# Nanobody mutants against a RelE/ParE family toxin

The target is a type II toxin-antitoxin system RelE/ParE family toxin from Lachnospiraceae.

Target sequence: MLNVDFYHKSNGECSVREYLDSLTPKLRTKMLRSIMLLEEFGTGLRMPYSGAIGDGIFELRSIVGNDITRVLYFFVEGNTAILTNGFTKKTQKTPAGKIKKANLYRTDYYMKNNSKE

Starting nanobody, numbered sequentially: QVQLVESGGGLVQAGGSLRLSCAASGRTYLIFAMGWFRQAPGKEREFVAAIRWSDGSTYYADSVKGRFTISRDNAKNTVYLQMNSLKPEDTAVYYCAASQNSGLSGDSMRNAEYWGQGTQVTVSS

The predicted pose of the binder on its target:
Amino acid sequence: MLNVDFYHKSNGECSVREYLDSLTPKLRTKMLRSIMLLEEFGTGLRMPYSGAIGDGIFELRSIVGNDITRVLYFFVEGNTAILTNGFTKKTQKTPAGKIKKANLYRTDYYMKNNSKE
Amino acid sequence: QVQLVESGGGLVQAGGSLRLSCAASGRTYLIFAMGWFRQAPGKEREFVAAIRWSDGSTYYADSVKGRFTISRDNAKNTVYLQMNSLKPEDTAVYYCAASQNSGLSGDSMRNAEYWGQGTQVTVSS
Repeated sequence: MLNVDFYHKSNGECSVREYLDSLTPKLRTKMLRSIMLLEEFGTGLRMPYSGAIGDGIFELRSIVGNDITRVLYFFVEGNTAILTNGFTKKTQKTPAGKIKKANLYRTDYYMKNNSKE
Repeated sequence: QVQLVESGGGLVQAGGSLRLSCAASGRTYLIFAMGWFRQAPGKEREFVAAIRWSDGSTYYADSVKGRFTISRDNAKNTVYLQMNSLKPEDTAVYYCAASQNSGLSGDSMRNAEYWGQGTQVTVSS
């Protein structure tokens, strides 16, 4: 099974938890189920639950009616996925700003973990 | 599945301080609030404090306001309870709780899905 963790800013804030907390219970439960599937299948998780969006960033997906929730993530050593940020899509395209944020968080993650090693 | 392990309990003199820790492991992505309850022998379990994982908002029982501080380290999936100005009436087993809901009231936290086994705090006069 894959380990799943959330990225945290230096001040302790967690974008993914804030996002999940903002969702209705139905949307949150469905996305938590998608996270459980990521834990179970790891790199084997496929469409429609997950897709690569470039540069090692992946998108976890959940759909309830017309609402499309997304959580971006990347893999690290130690059989672990790090969830960086989430959003609710009005269109099918992943907004460039959300991908940029995920990349900024990934860079910050490595800086913090490399400096502690 | 989430496991909670408390630590930091012990014997302390009245007026002293202790810091409790509760480390969460397993499917920690299910946790949206964590908190502390306590139970003295022959008494009902009493809410102490809670913290929301997402934004760090806190809520305290009136009996501990100003003396106890709850805090979190999200990266370590750990919550802390700093207990200052301890009184003999604070003597109890302290239990960590973790909830899949973000409500912080004692009623909300009482329905938490995950509980630790408890750590003893004894305050001598």

All structures and outcomes here come from computed predictions, not from measured affinities.

## Y29K, L30A and I31V

In CDR1, Tyr29 lay against target Val4, Phe6, Ile35 and Met36 and hydrogen-bonded to Glu39. Leu30 touched target Leu32 and Met36, and Ile31 made a backbone hydrogen bond to target Arg17. The mutant was predicted to bind far worse and had no reliable pose. Lysine and alanine probably covered this hydrophobic patch poorly.

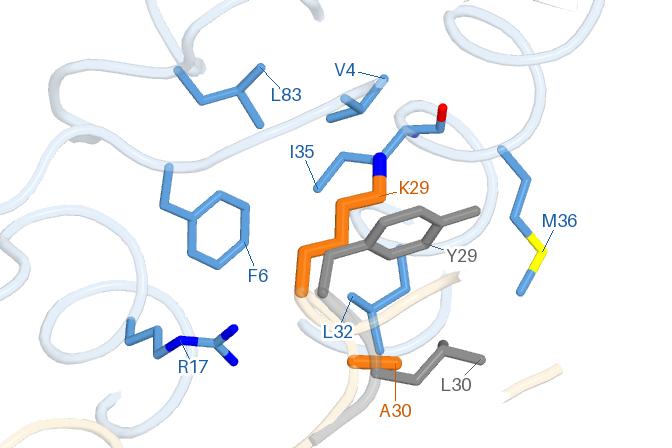
Y29K and L30A overlaid on the earlier pose near target Phe6, Leu32 and Met36, with old side chains gray, new ones orange and target residues blue. Only one of the repeated predictions is pictured each time, with dashes for its possible hydrogen bonds; only those that persist from model to model count as bonds in the text.

## Q100R and G103N

Neither Gln100 nor Gly103, both in CDR3, touched the target consistently. This mutant was superior by the score and became the template, the design carried forward. Arg100 and Asn103 made no lasting contact either, so the contacts left the gain unexplained.

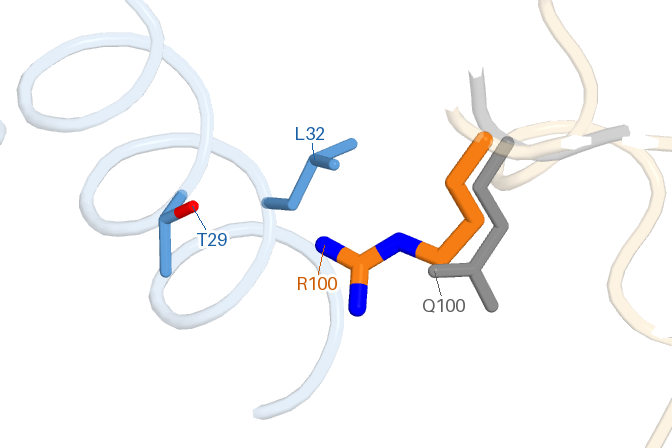
Q100R near target Thr29 and Leu32.

## Y29L and L30R

Tyr29 still spanned target Phe6, Ile35, Met36 and Glu39, with Leu30 against Met36. The replacements were predicted to weaken binding severely, and the template stayed. No dependable pose emerged. Leucine lacks tyrosine's ring and hydroxyl, and arginine may have put a charge on a nonpolar surface.

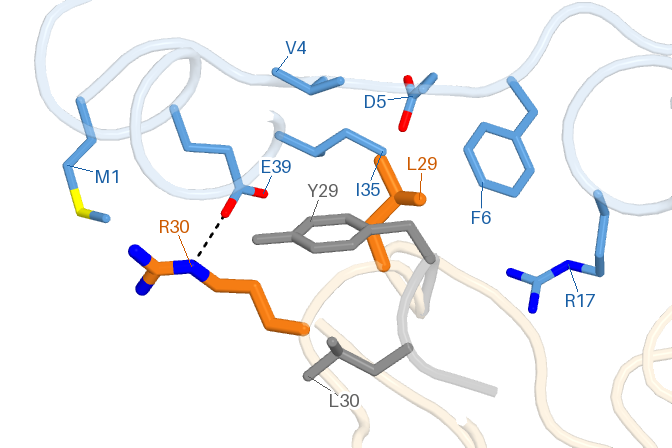
Y29L and L30R near target Phe6, Ile35 and Glu39.

## W53G and R100W

Trp53 in CDR2 rested on target Arg17, while Arg100 had no regular partner. The modelled interface deteriorated sharply, leaving the pose uncertain. Glycine may have removed a useful ring and loosened CDR2, though the added bulk at 100 could also have been responsible.

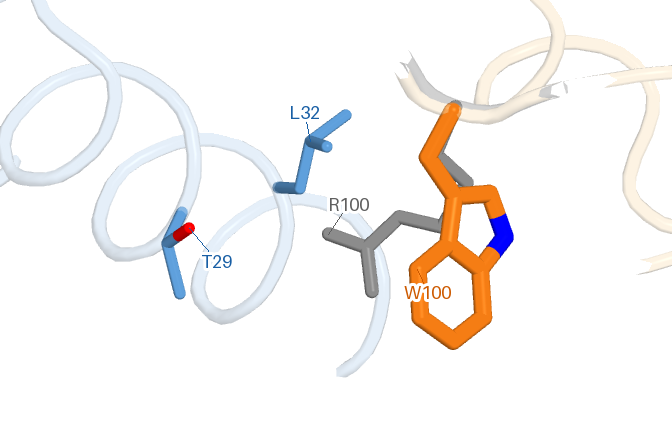
R100W overlaid on the template's pose near target Thr29 and Leu32.

## L30F, D55E and S102D

Leu30 touched target Met36, Asp55 in CDR2 had no stable contact, and Ser102 in CDR3 hydrogen-bonded to target Asp21. Together the replacements were predicted to boost binding greatly, and this mutant became the template.

The pose shifted. Phe30 met target Phe6, Glu55 and Asp102 both formed salt bridges with target Arg28, and Asp102 also hydrogen-bonded to target Thr29 and touched Leu32. Tyr29 moved from target Ile35 toward Asp5, His8 and Arg17. Arg27 gave up its salt bridge to target Glu39, which Arg100 now engaged. Placing acids around the target's Arg28 plausibly helped, but no replacement was tested alone.

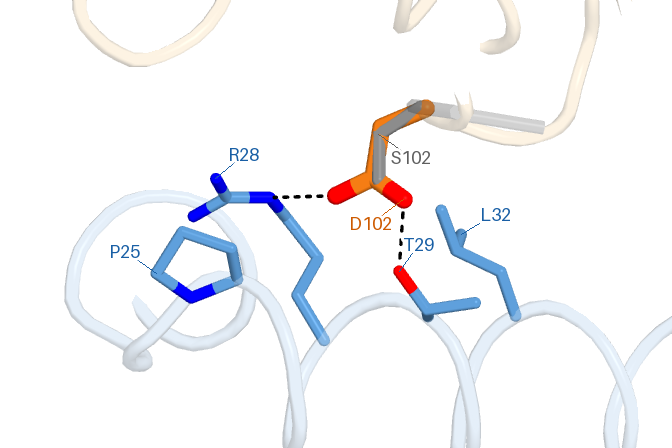
S102D near target Arg28, Thr29 and Leu32, with the old binder overlaid on the new pose.

## F30L and F32Y

Phe30 contacted target Phe6, and Phe32 in CDR1 nestled among target Arg17, Leu20, Arg28 and Leu32. The mutant was far inferior by the score and could not be placed reliably. Leucine gave up an aromatic contact, and tyrosine's hydroxyl may have fitted badly among the target's leucines.

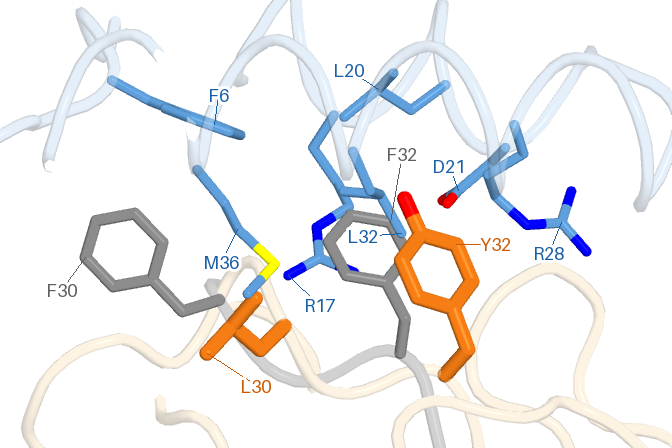
F32Y and F30L near target Phe6, Leu20, Arg28 and Leu32.

## R27Y, Y29W and S54R

Arg27 in CDR1 only grazed target Val4 and Asp5. Tyr29 hydrogen-bonded to target Asp5 and lay on Phe6 and His8, while Ser54 in CDR2 hydrogen-bonded to target Asp21 and Arg28. Predicted binding was much weaker.

Tyr27 took over target Asp5 and His8, and Trp29 lay instead by target Gly12, Cys14 and Arg17. Arg54 touched target Asp21 without serine's hydrogen bonds. The new contacts apparently did not repay those lost.

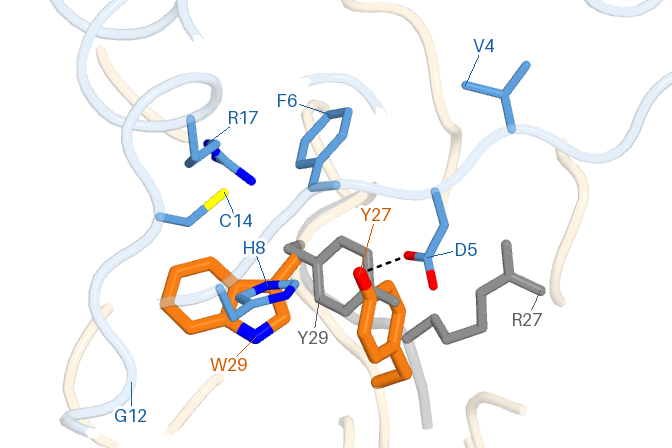
Y29W and R27Y near target Asp5, Phe6, His8 and Cys14.

## F32Q and W53D

Phe32 sat between the target's Leu20 and Leu32, whereas Trp53 now only brushed target Arg17. The pair was predicted to diminish binding heavily, and no convincing pose remained. Since Trp53 made so little contact, a polar glutamine in the ring's place was the likelier cause.

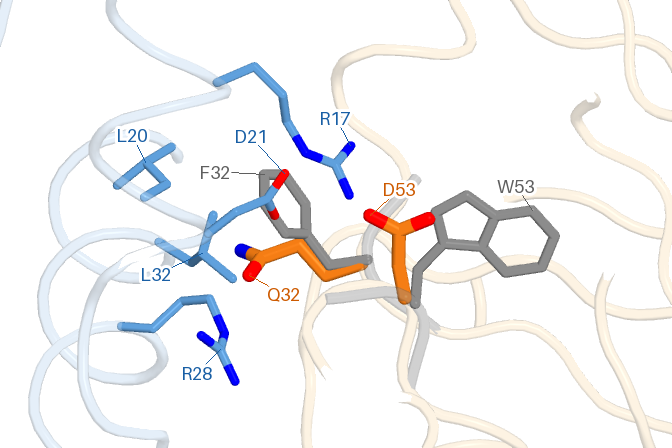
F32Q and W53D overlaid on the template's pose near target Arg17, Leu20 and Leu32.

## F30V, I31T and S54R

Phe30 touched target Phe6, Ile31 bonded through its backbone to target Arg17, and Ser54 bridged target Asp21 and Arg28. This mutant was predicted to bind much worse, with its position unresolved. Valine may have been too short, and arginine could have been repelled by target Arg28.

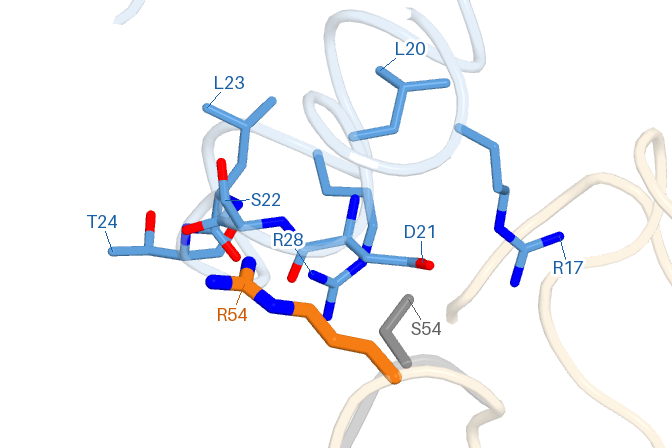
S54R overlaid on the template's pose near target Asp21 and Arg28.

## R27G and Y29N

Arg27 skimmed the target strand at Val4 and Asp5, while Tyr29 covered target Asp5, Phe6 and His8. The modelled interface deteriorated greatly. Gly27 made no steady contact, and Asn29 kept target Phe6 and the backbone bond to Arg17 but lost Asp5 and His8. Asparagine probably lacked the reach, and glycine may have loosened the loop.

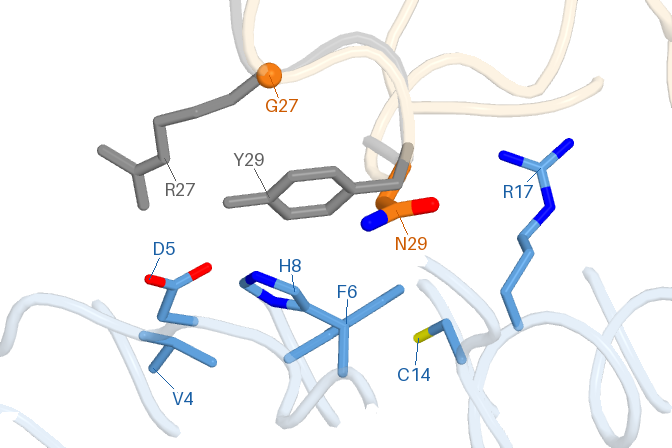
Y29N and R27G near target Asp5, Phe6 and His8.

## F32L and R100K

Phe32 lay against the target's helical residues, including Leu20 and Leu32, and Arg100 paired with target Glu39. By the score the mutant was greatly inferior, and it lacked a trustworthy pose. Hydrophobicity and charge were both preserved, suggesting that the shape of the ring, the guanidinium group or both mattered.

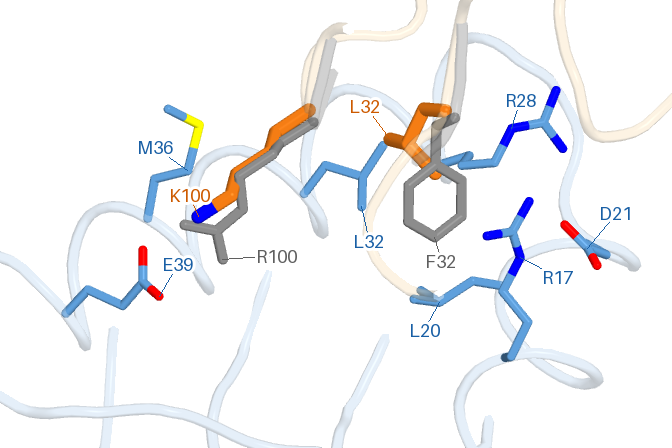
F32L and R100K overlaid on the template's pose near target Leu20, Leu32 and Glu39.

## S54V, E55K and R100M

Ser54 hydrogen-bonded to target Asp21 and Arg28, Glu55 paired with that arginine, and Arg100 with target Glu39. These replacements were predicted to weaken binding substantially.

Val54 touched target Asp21, Lys55 hardly did, and Met100 met target Leu32 and made a backbone hydrogen bond to Arg28. The pose shifted, returning Arg27 and Tyr29 to target Glu39. Losing the salt bridges, with a charge reversed near target Arg28, probably undermined the template's arrangement.

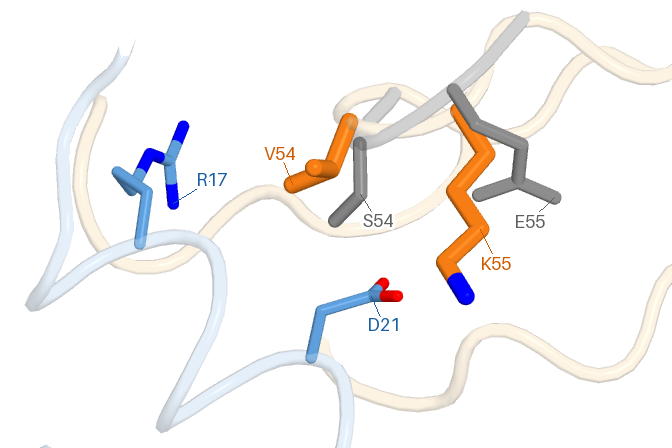
S54V and E55K near target Arg17 and Asp21, with the old binder overlaid on the new pose.

## F30Q and E55M

Phe30 leaned on target Phe6, and Glu55 offset the charge of target Arg28. The mutant was predicted to bind far worse and found no clear pose. It had surrendered both an aromatic contact and a salt bridge, and either loss could have been decisive.

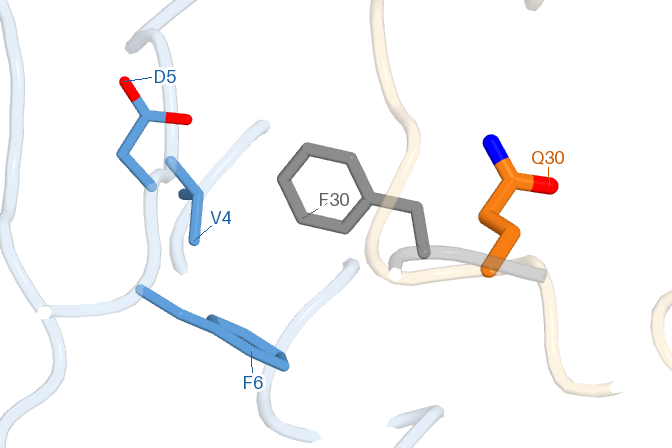
F30Q near target Val4, Asp5 and Phe6.

## Y29Q and E55D

Tyr29 engaged target Asp5, Phe6 and His8, while Glu55 reached target Arg28. The modelled interface deteriorated markedly. Gln29 retained the hydrogen bond to target Asp5 but lost His8. Asp55 had no steady partner, and Ser54 lost its bond to target Asp21. Aspartate, one methylene shorter, seemed unable to reach the arginine.

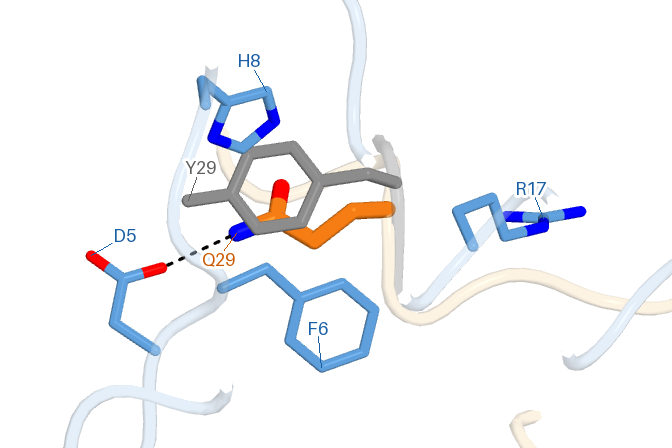
Y29Q near target Asp5, Phe6 and His8.

## R27N and E55D

Arg27 made only glancing contact with target Val4 and Asp5, and Glu55 was paired with target Arg28. This combination was predicted to diminish binding sharply.

Asn27 grazed the same residues, but Asp55 again missed the target. Ser54 lost its hydrogen bonds to target Asp21 and Arg28, and Tyr29 its bond to target Asp5. The recurrence suggested that length mattered at 55, although E55D was never isolated.

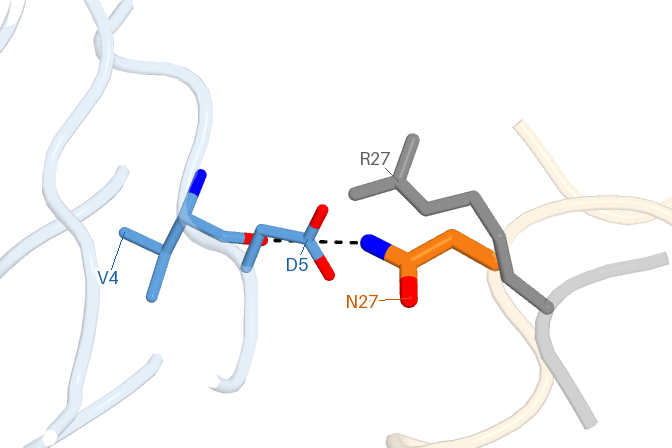
R27N near target Val4 and Asp5.

## F32W, E55T and S105N

Phe32 fitted between target Leu20 and Leu32, Glu55 paired with target Arg28, and Ser105 in CDR3 had no consistent contact. The mutant proved far inferior by the score, without a credible pose. Tryptophan may have been too large, and threonine could not form the salt bridge.

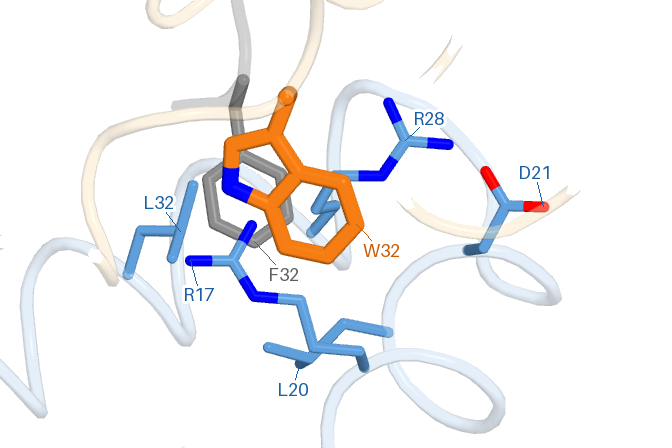
F32W near target Arg17, Leu20, Arg28 and Leu32.

## S54H and D102N

Ser54 linked target Asp21 and Arg28, while Asp102 paired with target Arg28 and hydrogen-bonded to Thr29. The replacements were predicted to weaken binding greatly.

In a shifted pose, His54 lay on target Glu18 and Asp21, and Asn102 hydrogen-bonded to Asp21, as the original serine had. Tyr29 lost its bond to target Asp5 and its contact with His8. The charge at 102 may therefore have helped hold the template's pose.

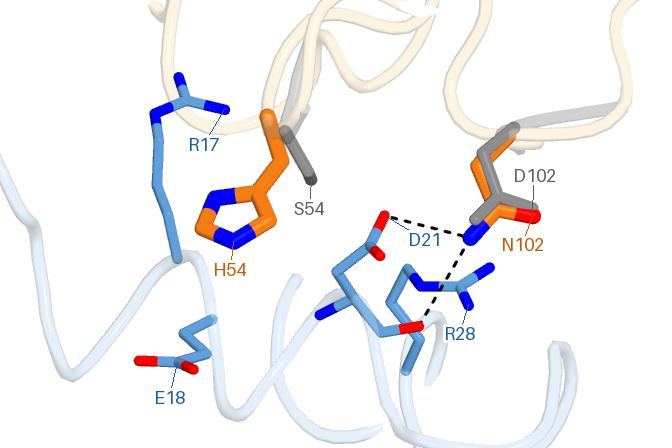
D102N and S54H near target Glu18, Asp21 and Arg28, with the old binder overlaid on the new pose.

## I31G and S54I

Ile31 made its backbone bond to target Arg17, and Ser54 hydrogen-bonded to target Asp21 and Arg28. The mutant was predicted to bind much worse, and its pose was indeterminate. Glycine may have left CDR1 too flexible, while isoleucine brought nonpolar bulk between charged residues.

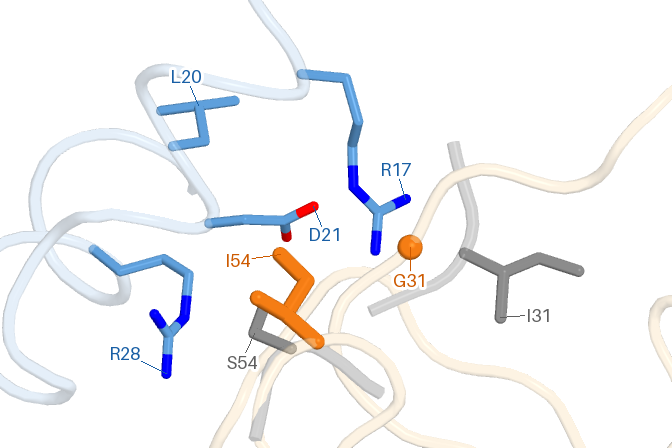
S54I and I31G overlaid on the template's pose near target Arg17, Asp21 and Arg28.

## What the predictions favored

The best design carried L30F, D55E, Q100R, S102D and G103N. It was predicted to bind far better than the starting nanobody, with a confidently modelled interface.

Final sequence: QVQLVESGGGLVQAGGSLRLSCAASGRTYFIFAMGWFRQAPGKEREFVAAIRWSEGSTYYADSVKGRFTISRDNAKNTVYLQMNSLKPEDTAVYYCAASRNDNLSGDSMRNAEYWGQGTQVTVSS

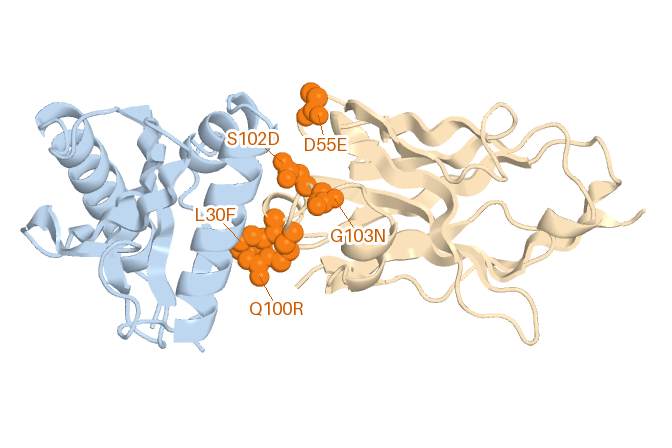
The final complex, with the target pale blue, the binder pale orange and side chains that differ from the start as orange spheres.

Because replacements always came in groups, preferences at single positions remain inferences. In CDR1, the predictions favored Tyr29 across target Asp5, Phe6 and His8, Phe30 against target Phe6, and Phe32 between target Leu20 and Leu32. The backbone at binder positions 29 and 31 held target Arg17.

Target Arg28 was the polar hub, best served by a long acid at 55, aspartate at 102 and a small hydroxyl at 54 that also reached target Asp21. This held even with binder Arg52, which rested on target Pro25, bringing a like charge nearby. Arginine at 100 suited target Glu39.

The predictions argued against exchanging the CDR1 rings, even for other aromatics, against bulk at 54, and against shortening Glu55 or removing the negative charge at 55 or 102.